Client: A tryptophan on a helix stands out at this site, on a dinitrogenase iron-molybdenum cofactor biosynthesis domain-containing protein from Desulfovibrionaceae. The binder is an antibody Fv, numbered sequentially along each chain.

Target, possibly a single domain: MKKALVTLDLDHVASRFDLTAEVWIGQVGPDSSPKGKTLVLSSASADELCKLILTEKAEIVVTGAIEYKFYDYLEWKGVTVYDSVVGHLDAVVEALDAETLTQGDILDFEAKAL

Starting Fv: VH: QVQLKQSDAELVKPGASVKISCKASGYINTKGSMHWVKQKPEQGLDWIGYIKYHIGKTKYNEKFKDKVTLTADKSSSTASMHLNSLTSEDSAVYFCKRLHKGLEYWGQGTTLTVSS VL: DILMTQSHKFMSTSVGDRVSITCKASQDIDFFLAWYQQKPGRSPKVLIYSADERYTGVPDRFTGSGSGTDFTLTISNVQSEDLTDYFCQQHYSGTLTFGVGTKLELK

This is the structural model for those sequences.
């Protein structure tokens, strides 16, 4: 199991890392029963989000667009960043559990709750 | 064990084109970016650009965008740099490099000599 | 583009000394700076990333410091194998840039 953090805009991956005010944090992997929680951030701050990612010891981050400096910083810290991801949280978690999510792929992530 | 192996040194004529390759062994994942760097003797390092394997997205240093084309083949874990219209100013050692899970890897370098 | 300036192309020192190599950025790059070592005929090797974070396996005699525009690589107790080239590189912008390098030589 690995701890993942997914940036959120409502129930979808946030389009911008630096404008994220809400995240999902949970365990993912082929042998995991996904259990996660949503955290609301006090403000949209890429610096504070990076601190949260490291404090929570997330090994995986999923987001939309991210500035190079924050992408590179997290990668140096050993965090795997899946950037430029578009989709519903449920589809992303499913892809993380199946280990099929890749950076920059626009996969057909379908909303689970219509 | 991740290792980046670059293609052998090249001696080419002015006006020709060349392809320099960088193959990752022990790395089959299509994630991440491969960066390319130029080093001339007695000069610093110049960043050429990068390519993201998974989407083929590239970014070029403006000074190289008309000289260089970056490609990647996910199935062989090989990134390639194509240089066109070679001149003596292109004679240099070229490196590929990659950051993966907090570790940085560099290829051994490929020496390109452009001489008539 | 962010210009990285290493004001000294050459610096002389002796084994056992302490030496500081400087790097200045043309704009505020916060802490997003790396230091590289390169021995003749070899690929660069990262020593420091994020201004002061020592890369794994790098001896503790190598120390990075600074933020904003002014950065320093300090080598305490210089060893003979340290008499080689050092480059700074910013990783603030997606258009990466390097300093021209500083060669550390025996006095």
């Amino acid at each position: 199991m690995k701890k993942a953090l997914v940036t959120l805009d409502l129930d979808h991956v946030a389009s911008r890392f630096d404008l994220t005010a809400e995240v999902w944090i949970g365990q993912v992997g082929p042998d995991s029963s996904p259990k996660g929680k949503t955290l609301v951030l006090s403000s949209a701050s890429a610096d504070e989000l990076c601190k949260l990612i490291l404090t929570e010891k997330a090994e995986i981050v999923v987001t939309g667009a991210i500035e190079y400096k924050f992408y590179d910083y997290l990668e140096w810290k050993g965090v795997t960043v899946y950037d430029s991801v578009v989709g519903h949280l449920d589809a992303v978690v499913e892809a993380l559990d199946a280990e099929t999510l890749t950076q920059g792929d626009i996969l057909d992530f379908e909303a689970k709750a219509l | 064990q991740v290792q980046l192996k670059q293609s052998d040194a090249e001696l080419v004529k002015p006006g020709a084109s060349v392809k320099i390759s960088c193959k990752a062994s022990g790395y089959i994942n299509t994630k991440g970016s491969m960066h390319w760097v130029k080093q001339k003797p007695e000069q610093g390092l110049d960043w050429i650009g990068y390519i993201k394997y998974h989407i083929g997205k590239t970014k070029y240093n403006e000074k190289f965008k008309d000289k260089v084309t970056l490609t990647a083949d996910k199935s062989s874990s090989t990134a390639s740099m194509h240089l066109n219209s070679l001149t003596s100013e292109d004679s240099a050692v070229y490196f590929c490099k990659r950051l993966h899970k907090g570790l940085e890897y560099w290829g051994q370098g490929t020496t390109l000599t452009v001489s008539s | 583009d962010i210009l990285m300036t290493q004001s000294h192309k050459f610096m002389s020192t002796s084994v056992g000394d302490r030496v500081s190599i400087t790097c200045k950025a043309s704009q505020d790059i916060d802490f997003f700076l790396a230091w590289y070592q390169q021995k003749p005929g070899r690929s660069p090797k990262v020593l420091i990333y994020s201004a002061d974070e020592r890369y794994t396996g790098v001896p503790d005699r190598f120390t990075g410091s600074g933020s904003g525009t002014d950065f320093t690589l300090t080598i305490s107790n210089v060893q003979s194998e340290d008499l080689t080239d050092y480059f700074c590189q910013q990783h603030y912008s997606g258009t990466l840039t390097f300093g021209v390098g500083t060669k550390l030589e025996l006095k």

What surrounds that tryptophan?

Consultant: All structures and outcomes here are computed, with no laboratory measurement behind them. I mark binder residues heavy or light; the others are the target's. Trp76 lies against heavy Leu99 and Glu104 and light Val46, Tyr49 and Tyr55. The site runs along its helix from Tyr68 to Lys77, across a strand, and into the loop around Gln103.

Client: What does light S93I do in CDR-L3?

Consultant: Predicted affinity is essentially unchanged. Serine only grazes Tyr68, and the larger, hydrophobic isoleucine does no more. The starting Fv remains the working design.

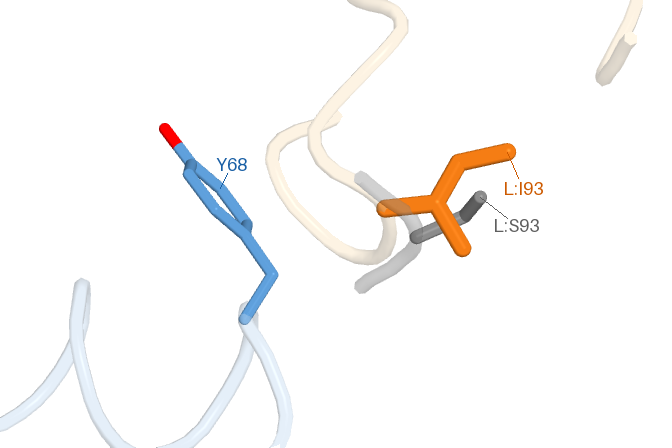
Light S93I near Tyr68, with the old side chain gray, the new one orange and the target blue, as in all close-ups. In every panel, a dashed line is a polar contact in that particular model; some don't hold up in repeat predictions, and the text doesn't count them.

Client: And heavy G102K with light Y49F?

Consultant: The modelled interface deteriorates sharply, and the mutant has no reliable pose. Heavy Gly102, in CDR-H3, originally makes a backbone-to-backbone hydrogen bond with Glu75, while the framework's light Tyr49 rests on Trp76. Either the added lysine or the lost hydroxyl could be responsible.

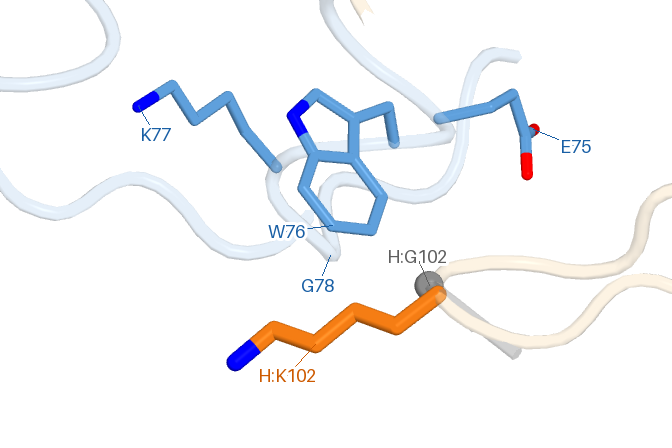
Heavy G102K beside Glu75, Trp76, Lys77 and Gly78.

Client: How about light F32V/Y49E?

Consultant: This pair is predicted to destabilize the complex severely, again leaving the pose uncertain. It takes away the CDR-L1 ring that lies on Lys69 and Phe70 and the ring against Trp76. A small valine and a charged glutamate are probably poor substitutes for those broad surfaces, though their effects cannot be separated.

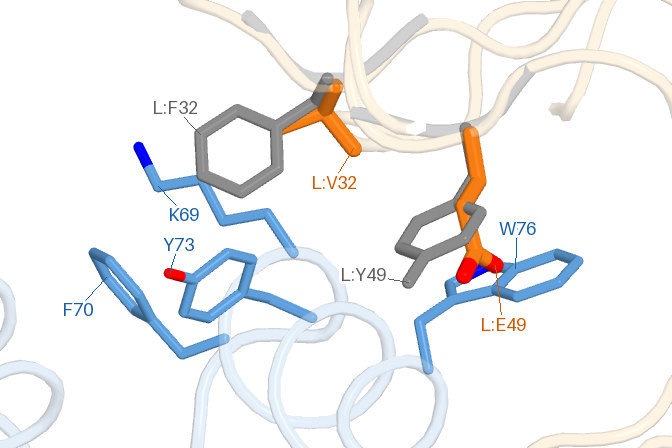
Light F32V/Y49E laid onto the working design's pose, with Lys69, Phe70, Tyr73 and Trp76.

Client: What happens with heavy K52R in CDR-H2?

Consultant: Predicted binding holds steady. Arginine keeps lysine's salt bridge to Asp83, so either positive side chain seems to serve. Light Phe32 loses touch with Phe70 at no evident cost, and lysine stays.

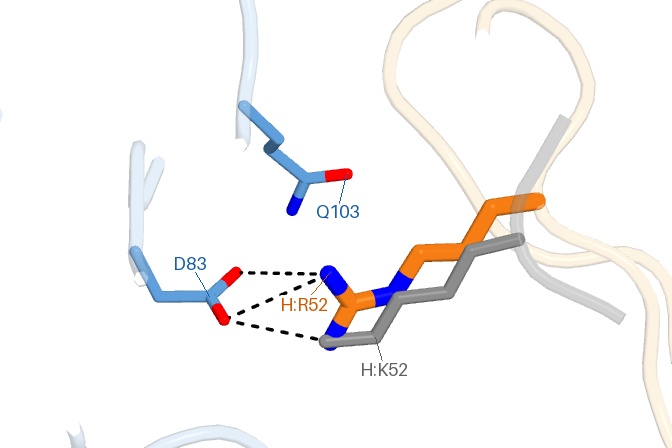
Heavy K52R with Asp83 and Gln103.

Client: And light H91Y in CDR-L3?

Consultant: Predicted affinity falls steeply. Histidine packs against Asp72 and hydrogen-bonds to it; tyrosine touches Asp72 and Trp76 but lacks the bond. New heavy-chain contacts with Tyr68 and Thr102 do not compensate, suggesting that a well-placed polar partner for Asp72 matters more than extra surface.

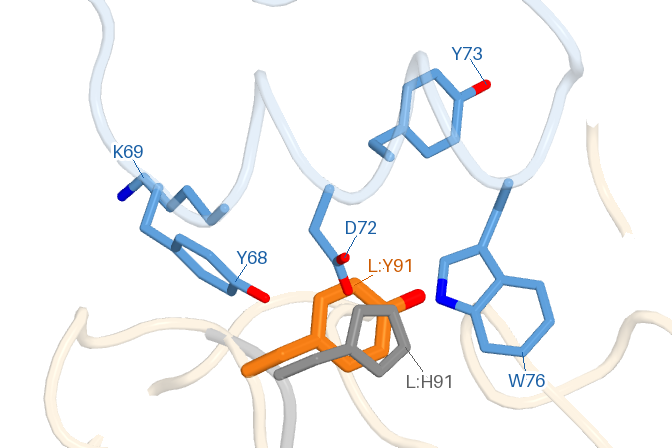
Light H91Y among Tyr68, Lys69, Asp72, Tyr73 and Trp76.

Client: What about heavy I55F in CDR-H2?

Consultant: The modelled interface is neither better nor worse. Isoleucine just brushes Gln103, whereas phenylalanine settles against Gln103 and Gly104. Covering this polar loop with a ring apparently earns little, and the replacement is not kept.

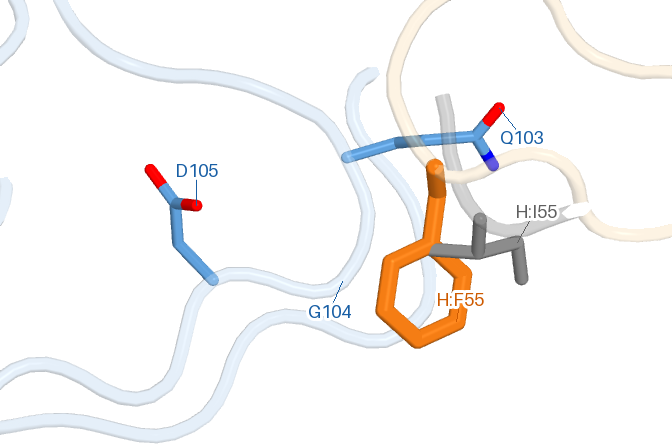
Heavy I55F beside Gln103, Gly104 and Asp105.

Client: How does heavy S33I fare in CDR-H1?

Consultant: It is predicted to improve binding. Serine has no consistent partner, but isoleucine reaches Tyr68 and Tyr71, plausibly burying hydrophobic surface against their rings. Heavy His35 also gains a hydrogen bond to Tyr68, while light Phe32 loses its Phe70 contact. This mutant becomes the working design.

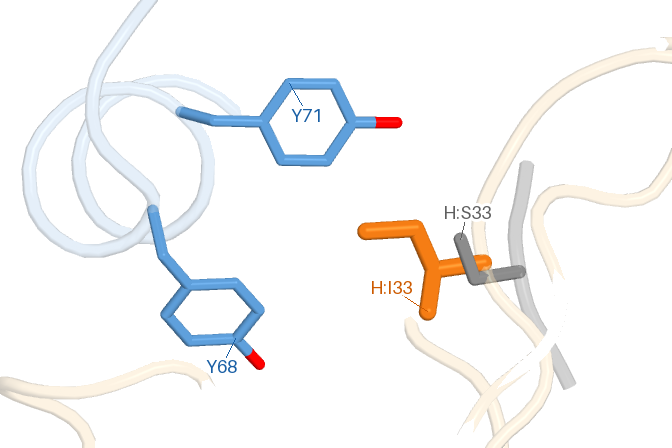
Heavy S33I with Tyr68 and Tyr71.

Client: And heavy K31T/Y53L, in CDR-H1 and CDR-H2?

Consultant: Predicted affinity rises, and both replacements are carried forward. Heavy Lys31 lies on Thr80 and Tyr82; the shorter threonine keeps Tyr82 and hydrogen-bonds to Gln103 and the Val81 backbone. Heavy Thr30 now meets Thr102, although heavy Gly32 gives up a backbone bond to Gln103. Heavy residue 53 hardly reaches Gln103 in either form. The contacts point toward the new threonine, but neither replacement appears alone.

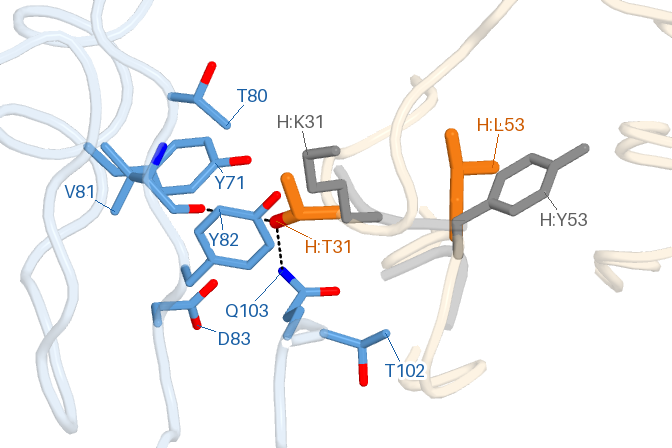
Heavy K31T/Y53L with Tyr71, the Thr80 to Asp83 stretch, Thr102 and Gln103.

Client: What does light H91S do?

Consultant: It is predicted to impair binding badly, and no dependable pose emerges. Serine can form hydrogen bonds but is probably too short to replace histidine against Asp72. Together with the tyrosine result, this suggests that both reach and bonding geometry matter.

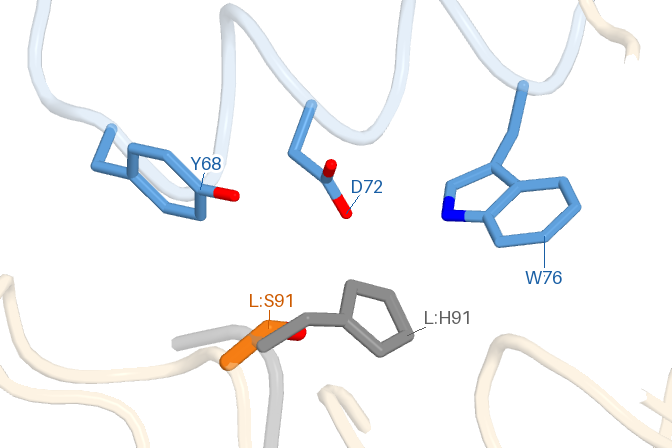
Light H91S laid onto the working design's pose, near Tyr68, Asp72 and Trp76.

Client: And light E53D in CDR-L2?

Consultant: There is no appreciable shift in predicted affinity. The shorter aspartate still forms the salt bridge to Lys77, perhaps because the flexible lysine can adjust. The working design keeps glutamate.

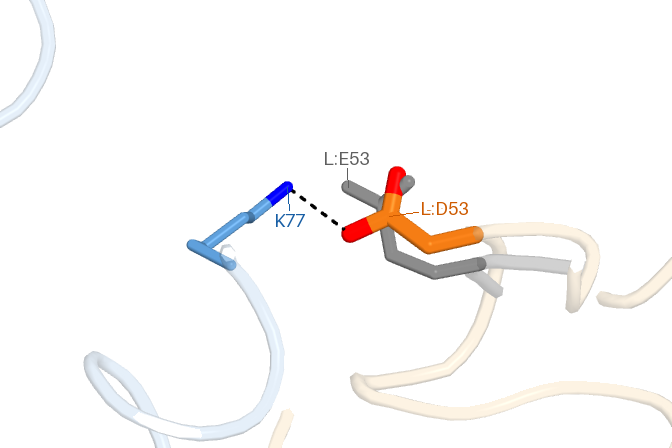
Light E53D opposite Lys77.

Client: What about heavy T30N in CDR-H1?

Consultant: This replacement is predicted to stabilize the complex, and it joins the working design. Threonine simply packs against Thr102. Asparagine retains that, hydrogen-bonds to the Leu101 backbone and pairs its own backbone with that of Gln103. Its amide seems well suited to the loop's exposed peptide groups. Nearby, heavy Thr31, His54 and Ile55 gain contacts with Val81, Gln103 and Gly104 respectively, while heavy Lys52 leaves Gln103 and heavy His54 loses a bond to Thr102.

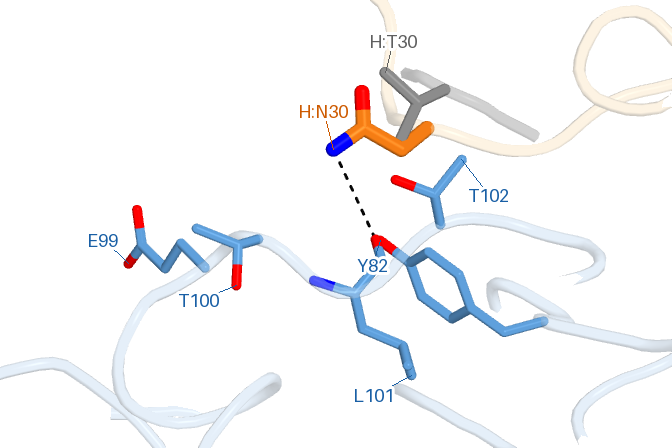
Heavy T30N with Tyr82 and the Glu99 to Thr102 loop.

Client: How does heavy N30L/G102M turn out?

Consultant: Predicted affinity decreases greatly. Leucine, with no amide, loses asparagine's hydrogen bonds and only skims Tyr82, Thr102 and Gln103; heavy His54 also loses its backbone bond to Gln103. Methionine preserves glycine's bond to Glu75 and adds packing on Lys77 and Gly78. The loosened loop is a plausible cause, but methionine may contribute too.

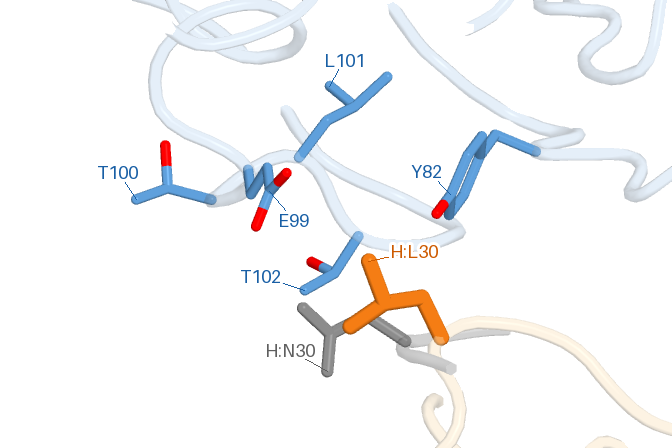
Heavy N30L with Tyr82 and the Glu99 to Thr102 loop.

Client: And heavy G32F in CDR-H1?

Consultant: The modelled interface deteriorates markedly. Like glycine, phenylalanine scarcely meets Tyr71 or Gln103. Heavy Thr31 loses its packing on Val81 and heavy His54 its bond to Gln103, while heavy Lys52 and Lys101 pick up Gln103 and Glu75. These shifts do not clearly explain so large a drop; the loop may need glycine's small size or flexibility.

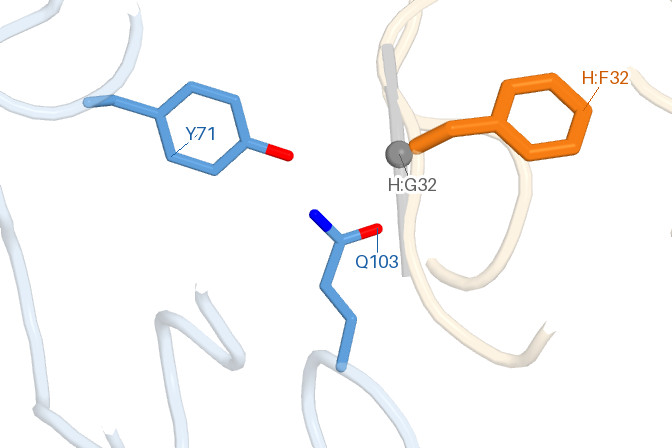
Heavy G32F near Tyr71 and Gln103.

Client: What happens with heavy N30T/K52F?

Consultant: The pair is predicted to impair binding. Threonine keeps only the packing on Thr102, and phenylalanine cannot replace the salt bridge to Asp83. Heavy Thr31 also lets go of Val81. Reversing T30N probably costs something, so the salt bridge's own worth remains unclear.

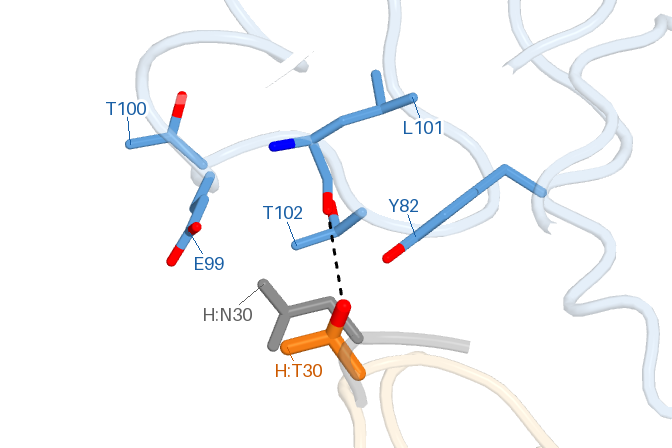
Heavy N30T with Tyr82 and the Glu99 to Thr102 loop.

Client: And heavy T31N/I33S?

Consultant: Predicted affinity falls a long way. Asparagine still bonds to the Val81 backbone and touches Tyr82, but loses Gln103, and serine abandons Tyr68 and Tyr71. Heavy Asn30 loses its Thr102 and Gln103 contacts and heavy His35 its bond to Tyr68, though heavy His54 bonds to Thr102 again. Both replacements may weaken CDR-H1's hold, in unknown proportions.

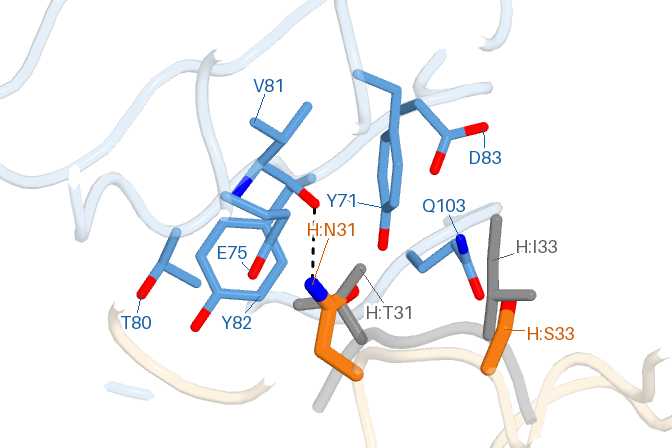
Heavy T31N/I33S with Tyr71, Glu75, the Thr80 to Asp83 stretch and Gln103.

Client: What does light S93I do in the current working design?

Consultant: Predicted binding again stays level. Both side chains remain at the fringe of Tyr68, and light Phe32 slips off Tyr73 without an apparent penalty. Serine is retained.

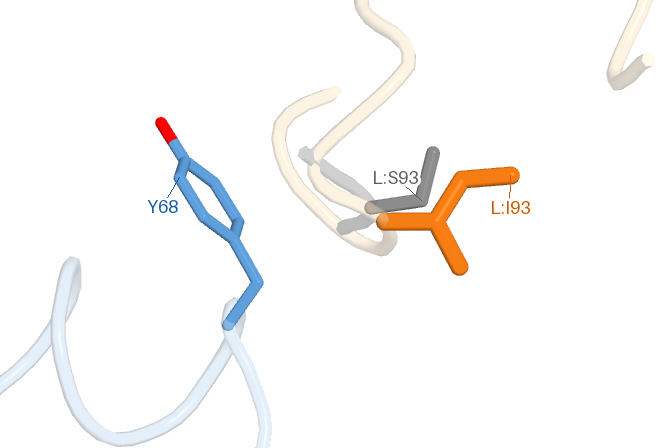
Light S93I beside Tyr68.

Client: And its neighbour, light G94Y?

Consultant: Predicted affinity decreases. Tyrosine packs on Tyr68, which glycine hardly reaches, while light Phe32 loses Tyr73. That same loss looks harmless with light S93I, so the contacts give no clear explanation. CDR-L3 may prefer a flexible glycine here.

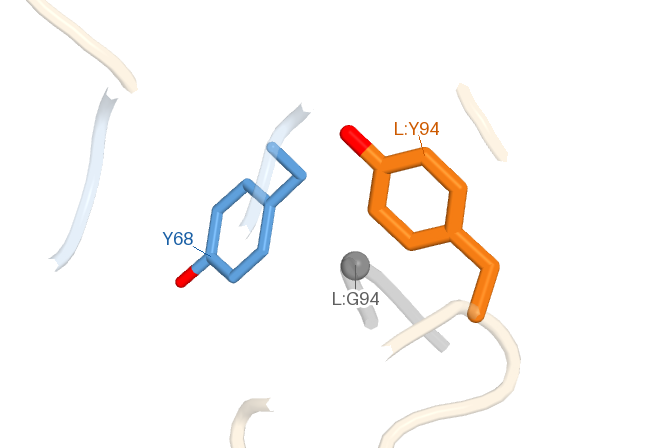
Light G94Y near Tyr68, with the earlier binder laid onto the new pose.

Client: What about heavy G102N?

Consultant: It is predicted to destabilize the complex greatly, leaving no trustworthy pose. Here the replacement stands alone, and the lysine and methionine mutants at this position also fare poorly. Glycine probably lets CDR-H3 approach the Glu75 backbone without strain or crowding.

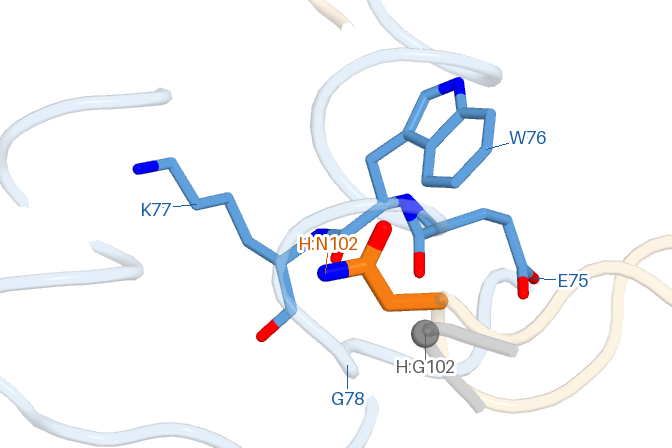
Heavy G102N laid onto the working design's pose, beside Glu75, Trp76, Lys77 and Gly78.

Client: Which design comes out best?

Consultant: The one carrying heavy T30N/K31T/S33I/Y53L, with the light chain unchanged. Its modelled interface is confident and far better than the starting one.

Its sequence: VH: QVQLKQSDAELVKPGASVKISCKASGYINNTGIMHWVKQKPEQGLDWIGYIKLHIGKTKYNEKFKDKVTLTADKSSSTASMHLNSLTSEDSAVYFCKRLHKGLEYWGQGTTLTVSS VL: DILMTQSHKFMSTSVGDRVSITCKASQDIDFFLAWYQQKPGRSPKVLIYSADERYTGVPDRFTGSGSGTDFTLTISNVQSEDLTDYFCQQHYSGTLTFGVGTKLELK

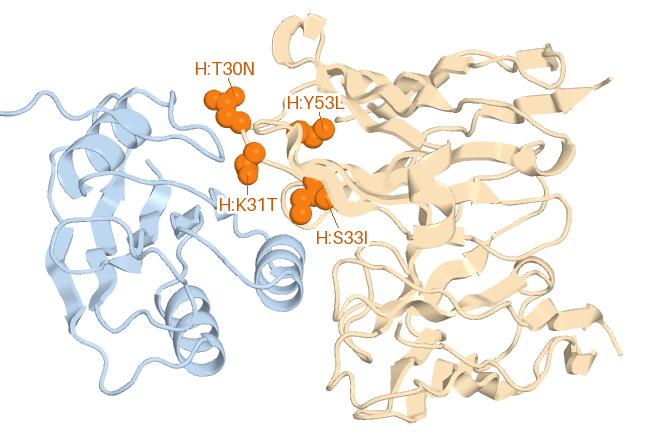
The whole final complex, target pale blue and binder pale orange, with side chains that differ from the start as orange spheres.

Client: So what does this target want from a binder?

Consultant: Along the helix, the predictions favor histidine at light 91 for Asp72, glycine at heavy 102 against Glu75, and hydrophobic isoleucine at heavy 33 for Tyr68 and Tyr71. They also support keeping the aromatic contacts of light Phe32 and of light Tyr49 on Trp76, though those positions change only in pairs.

At the strand and loop, they favor compact hydrogen-bonding side chains: asparagine at heavy 30 and, less certainly, threonine at heavy 31. Either lysine or arginine at heavy 52 suits Asp83, and either acid at light 53 suits Lys77.

Added bulk at heavy 55 or light 93 brings no predicted gain. Avoid trading hydrogen bonds for mere packing, and avoid replacing the glycines at heavy 32, heavy 102 and light 94.